# Designing a minibinder for a bacterial DUF1844 domain-containing protein

The target is a DUF1844 domain-containing protein from bacteria.

Target sequence: MQSYALSAAECTLLHQAAGMAGDRLSRHENDAGVRVMETLIAQLETQPAKVRLSELQREVLGKMLMNISYDLLQADEDGQSALAETLAERLFEDEQGETE

Starting binder: MKKKKIELLKKMLKFFSREAEKKGNPEAMEVLEYLVAYLDILEKALDDGDEDVVDDEVLRELVDYLFEIMFEFQ

Co-folded model of the target and the binder:
Amino acid sequence: MQSYALSAAECTLLHQAAGMAGDRLSRHENDAGVRVMETLIAQLETQPAKVRLSELQREVLGKMLMNISYDLLQADEDGQSALAETLAERLFEDEQGETE
Amino acid sequence: MKKKKIELLKKMLKFFSREAEKKGNPEAMEVLEYLVAYLDILEKALDDGDEDVVDDEVLRELVDYLFEIMFEFQ
């Protein structure tokens, strides 16, 4: 588990990523994964300044954020695309910050 | 625009390759290596000014394919 400080825009992007992850996990009948993402979605809806993510959550969410970044780039939303890309890179890094 | 899309796809492939290597999935590694080579070809075509060779629909299909193989290879 690692803690990540989130801006409001980053929280919105991560919420979208969790929704996409849940949808894909549901299509693959991974009920445990769906419940993990539903719990995260509920957390993110409180608009927290920080979130704790497991290594598995980071891998899945990082992949979803890259997909979101691509969609935003295709829609000419360069600023939001870069934000999603940077957030994904933060999640893929092995030593982002202090483990708490 | 198309070059930035290819750069982003190459970054996706980098992270997927790290995951596949960590999980010891050689079939996934082979597919991802092929896709990296393919994207390098497309990137060179853009550098040479052949933007019509790079089709946005093909790039979209690659994104969709990458996320399909992510869940098939787990």

Every structure and binding outcome here is a computational prediction rather than a measurement.

## Helix 1 and the ends of the binder

Variant K5R/F16L, modelled against the target, shows no real change in affinity. Binder Arg5 lies against target Tyr70, Leu73 and Gln74, as the lysine does, and binder Leu16 takes over the phenylalanine's contact with target Lys63. Both swaps keep the general chemistry, but we keep the starting design as the template, our best so far.

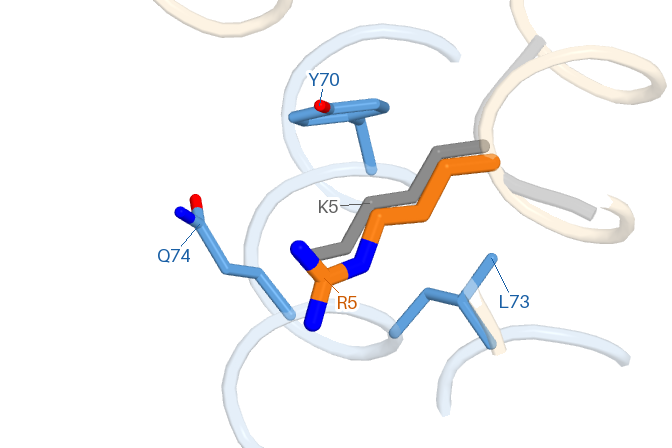
K5R beside target Tyr70, Leu73 and Gln74, with the old side chain gray, the new one orange and target residues blue. These views use one predicted model apiece and draw its polar contacts as dashes; only those that persist from model to model count as bonds in the text.

L8H/K11D is predicted to weaken binding sharply, and the variant has no reliable placement on the target. In the template, binder Leu8 rests on target Ser69, Tyr70 and Glu85, while binder Lys11 forms salt bridges with target Glu85 and Glu89. A polar ring replacing leucine and an acid facing two acids are both plausible causes.

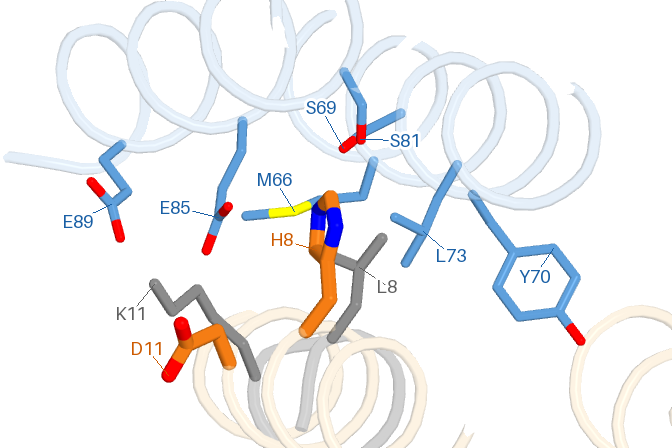
L8H/K11D laid onto the earlier design's pose, near target Ser69, Tyr70, Glu85 and Glu89.

With L59M/F71N introduced, predicted affinity holds steady, and the template stays. Binder position 59 only grazes target Tyr70 either way. Binder Phe71 covers target Arg24, Leu25 and His28, whereas asparagine just reaches Arg24, so that aromatic contact seems dispensable here.

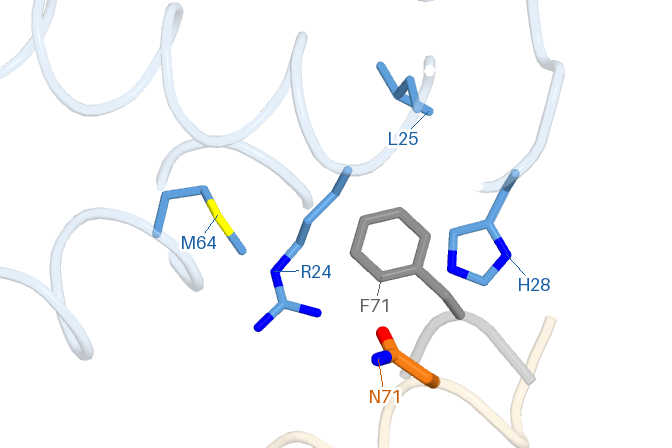
F71N near target Arg24, Leu25 and His28.

All told, the M1I/K4E variant is expected to bind about as well as the template, and we leave it behind. At the binder's tip, Ile1 gives up most of the methionine's contact with target Leu73 and Asp76. Binder Glu4 still meets target Leu73, though it brings a like charge near target Asp78. This edge appears forgiving.

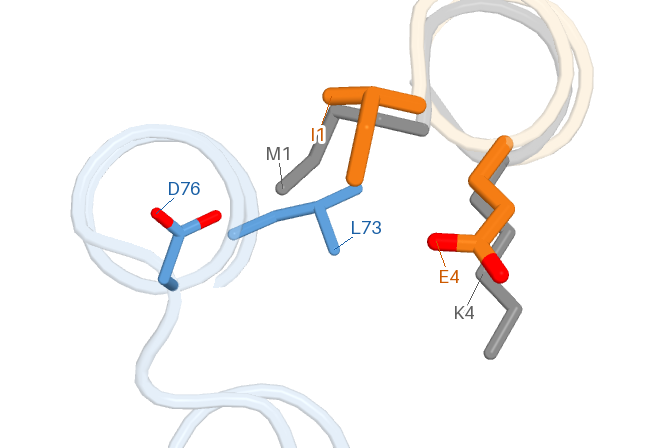
M1I/K4E beside target Leu73 and Asp76.

## Around target Lys63 and Arg24

The E19R/F71Q variant probably binds less strongly, according to the model. Binder Arg19 trades the glutamate's salt bridge with target Lys63 for one with target Asp94, plus a hydrogen bond to the backbone of target Phe92. Binder Gln71 retains only target Arg24. Since asparagine is tolerated at 71, suspicion falls on the arginine, though nothing isolates it.

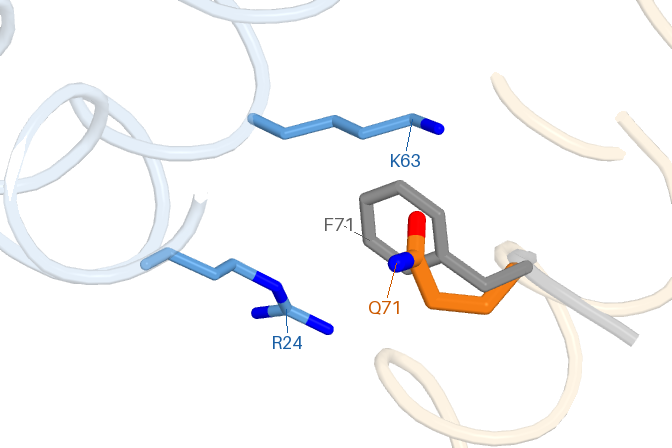
F71Q near target Arg24 and Lys63, with the old binder laid onto the new pose.

For the modelled complex, E19T/D64N/M70Y is an affinity-enhancing change. Binder Thr19 hydrogen-bonds to target Lys63 without the glutamate's repulsion from target Glu59. Binder Asn64 gains a hydrogen bond to target Arg24, where aspartate has no stable partner. On helix 3, the binder's larger Tyr70 reaches target Val60 as well as Lys63. Any of these could help, and all three enter the template.

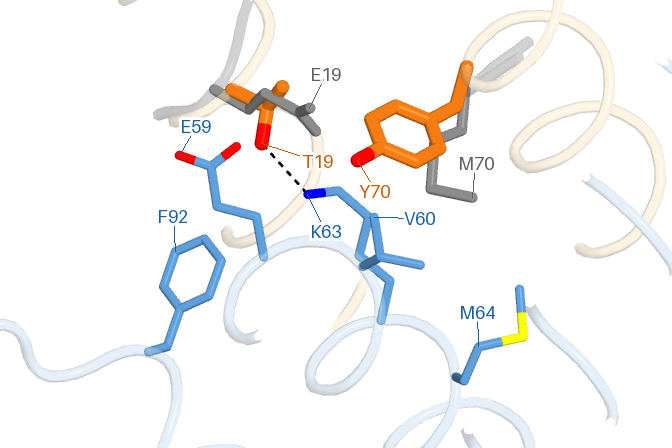
E19T/M70Y among target Glu59, Val60 and Lys63.

## The middle of helix 1

Variant L9I/K11E/M12A shows a large loss in computed affinity. Binder Ile9 keeps the leucine's contact with target Tyr70, but binder Glu11 loses both of the lysine's salt bridges and sits near target Glu89. Binder Ala12 still touches target Met66 but falls short of Asn67. Charge repulsion and a less filled interface may both contribute.

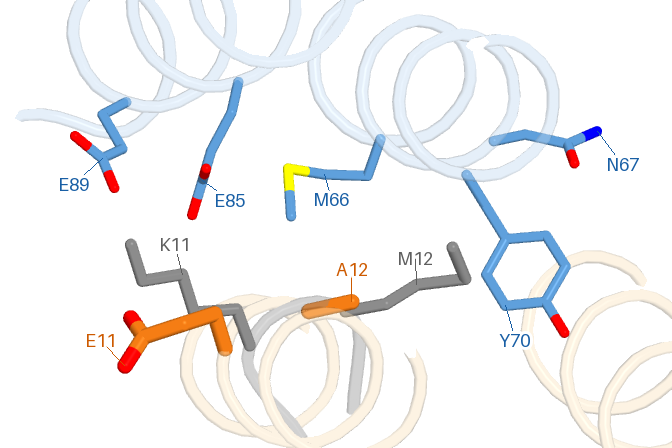
K11E/M12A near target Met66, Asn67, Glu85 and Glu89.

L8F/M12R greatly weakens predicted binding, leaving no trustworthy arrangement of the two chains. In the template, binder Leu8 nestles against target Leu73 and Glu85, and binder Met12 against target Met66 and Asn67. A rigid ring may crowd the first site, and burying a charge at the second could be costly.

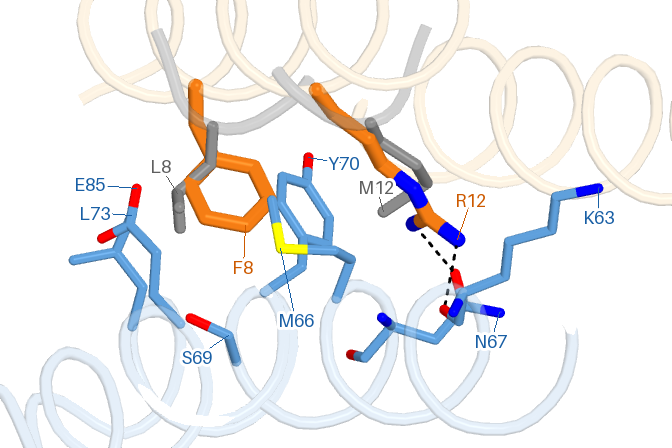
L8F/M12R laid over the site formed by target Met66, Asn67, Leu73 and Glu85.

With F15V/F16I introduced, the modelled affinity falls. Binder Phe15 spans target Gly62, Met66, Ala88, Glu89 and Phe92, while valine reaches only Phe92. Binder Ile16 loses the contact with target Lys63. Both new side chains are smaller and branch near the backbone, which may leave this surface poorly covered.

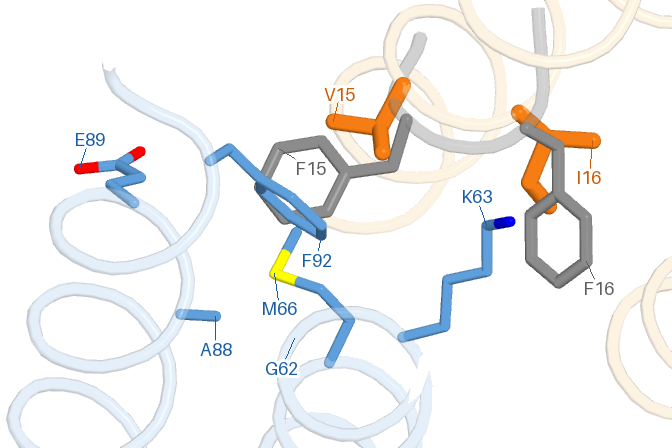
F15V/F16I near target Lys63, Met66, Ala88 and Phe92.

## Around target Tyr70 and Phe92

All told, the L9W/R60N variant is predicted to bind far more weakly. Binder Trp9 leaves target Tyr70, where leucine sits, and only brushes target Met66. Binder Asn60 loses the arginine's salt bridge to target Asp71 and hydrogen bond to target Gln74. The bulky tryptophan may fit badly, but we cannot separate the two effects.

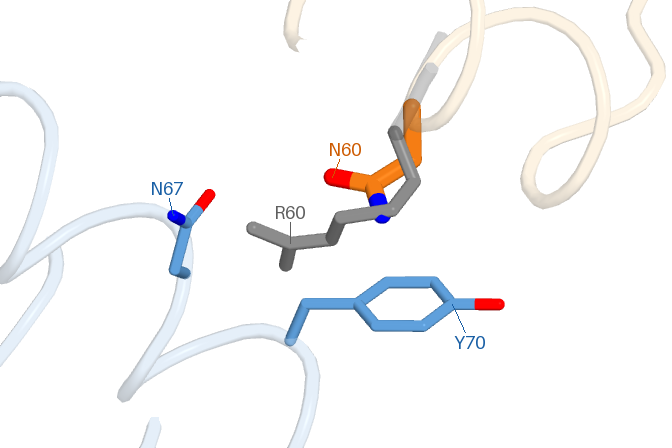
R60N near target Asn67 and Tyr70, with the old binder laid onto the new pose.

The K4R/R18S/T19I variant probably has lower affinity, going by the prediction. Binder Arg4 adds a salt bridge to target Asp78. However, binder Ser18 lets go of target Phe92, which arginine both leans on and hydrogen-bonds through the backbone. Binder Ile19 touches target Glu59 and Phe92 but cannot hydrogen-bond to target Lys63. The losses apparently outweigh the gains.

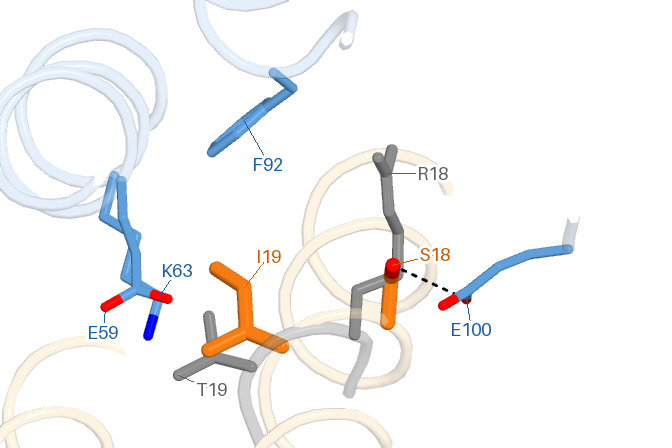
R18S/T19I near target Glu59, Lys63 and Phe92.

In the computed complex, R60H/E68M is an affinity-reducing change. Binder His60 makes only glancing contact with target Tyr70 and Asp71, in place of the arginine's polar bonds. Binder Met68 gives up the glutamate's salt bridge to target Arg24 and hydrogen bond to target His28, and finds no lasting partner. Polar pairing thus thins at both sites.

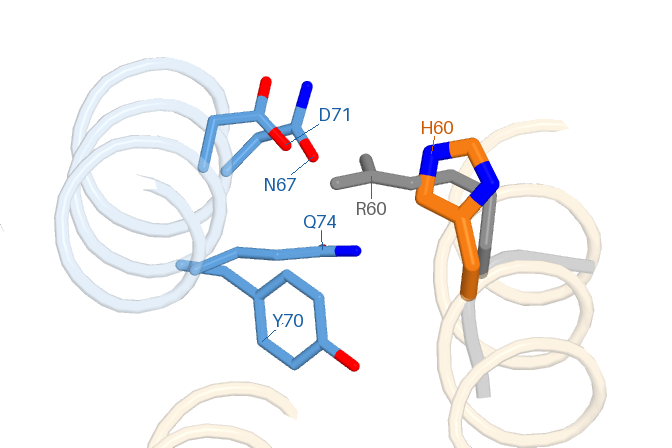
R60H near target Tyr70, Asp71 and Gln74.

Variant L8S/V63T shows a steep drop in predicted affinity, with no dependable bound position. In the template, binder Val63 hardly meets target Asn67, while binder Leu8 sits against target Leu73 and Glu85. Every variant replacing Leu8 so far loses its footing, which suggests that leucine's size and hydrophobicity matter, although each carries another swap.

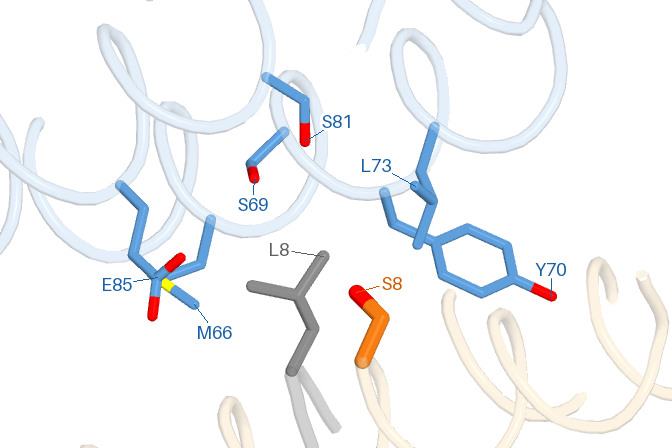
L8S laid over the site formed by target Ser69, Tyr70, Leu73 and Glu85.

R60Q/E68D strengthens predicted binding, and both swaps join the template. Binder Gln60 only skims target Tyr70, Asp71 and Gln74, so the arginine's salt bridge is evidently not essential. Binder Asp68 keeps the bridge to target Arg24. It loses the hydrogen bond to target His28, but binder Glu72 picks one up, and binder Lys4 pairs with target Glu85. These shifts do not clearly explain the gain.

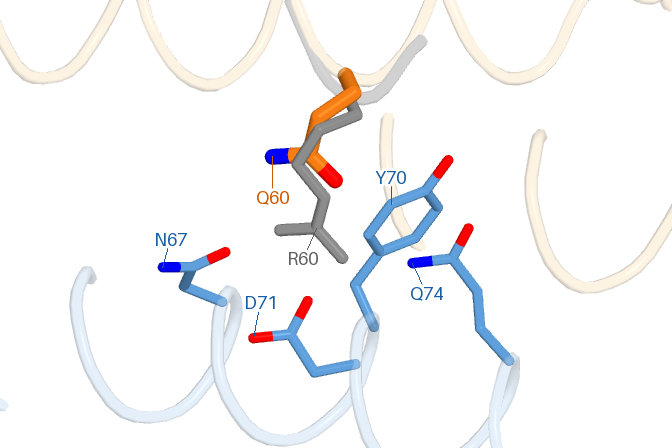
R60Q near target Tyr70, Asp71 and Gln74.

## Facing target Met66

With K11R/Q74L introduced, the computed affinity rises, and we carry both swaps forward. Binder Arg11 keeps the salt bridge to target Glu85 but loses the lysine's contacts with target Met66 and Glu89. The binder's terminal residue, barely engaged as glutamine, makes no stable contact as Leu74. The benefit may be indirect, since binder Met12 now reaches target Tyr70, binder Tyr70 hydrogen-bonds to target Glu59, and binder Lys4 switches to target Asp78.

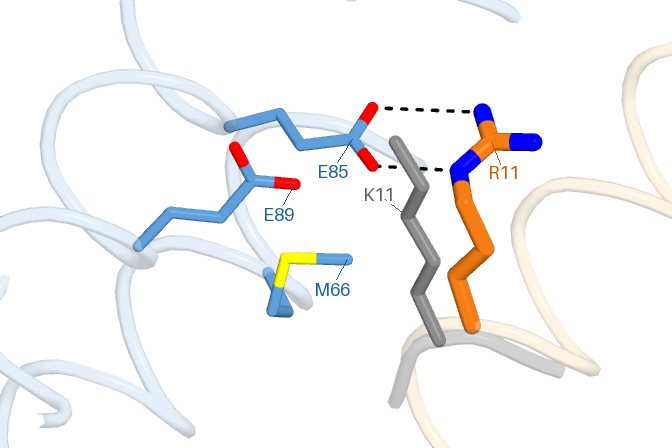
K11R near target Met66, Glu85 and Glu89.

All told, the F15I/F67M variant is predicted to bind much as the template does, and is not adopted. Binder Ile15 covers less than phenylalanine but holds target Met66 and Phe92, whereas the earlier valine misses Met66. Binder Met67 preserves the ring's contacts with target Arg24, Lys63, Met64 and Asn67. Sizeable hydrophobic side chains seem sufficient at both positions.

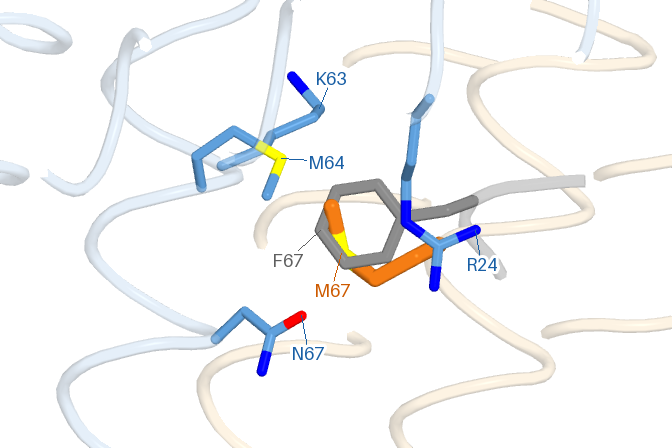
F67M among target Arg24, Lys63, Met64 and Asn67.

The M12I/F16Y variant probably binds much less strongly, the model suggests. Binder Ile12 retains target Met66 but loses the methionine's reach to target Tyr70. Binder Tyr16 still lies on target Lys63, yet the hydrogen bonds from binder Thr19 to that lysine and from binder Asn64 to target Arg24 disappear. Branching at 12 or the added hydroxyl at 16 may disturb the fit.

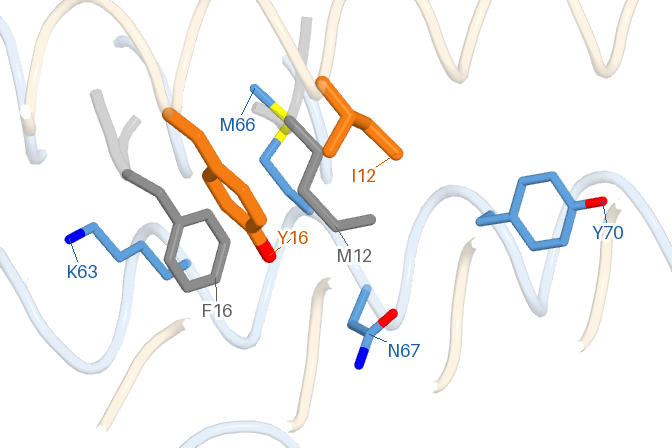
M12I/F16Y near target Lys63, Met66 and Tyr70.

## The interface as a whole

The best design carries K11R/E19T/R60Q/D64N/E68D/M70Y/Q74L. It is predicted to bind far better than the starting binder, with a confidently modelled interface.

Final binder: MKKKKIELLKRMLKFFSRTAEKKGNPEAMEVLEYLVAYLDILEKALDDGDEDVVDDEVLQELVNYLFDIYFEFL

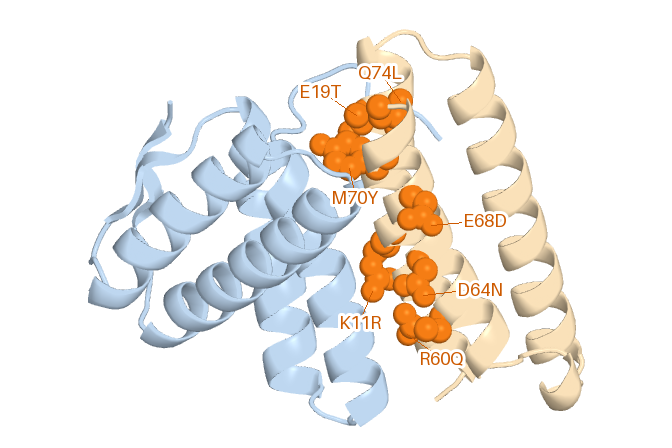
The final complex, with the target pale blue, the binder pale orange and side chains that differ from the start as orange spheres.

So what does this target want? With the caution that the swaps always come in groups, the predictions favor a hydrophobic stripe on binder helix 1. Leu8, Leu9 and Met12 meet the target's Met66, Tyr70 and Leu73, and a sizeable hydrophobe at binder position 15 spans target Met66 and Phe92. Beside this stripe, they favor a positive charge at binder position 11 for target Glu85, arginine at 18 for target Phe92, and a small, neutral hydrogen-bonding residue at 19 for target Lys63.

On binder helix 3, they favor a large hydrophobe at 67 and tyrosine at 70 around target Lys63, asparagine at 64 and an acid at 68 toward target Arg24, and glutamine at 60. Binder positions 1, 4, 5 and 71 look more tolerant. The predictions argue against acids at binder position 11, replacing Leu8 or Met12, tryptophan at 9, and shrinking position 15 to valine.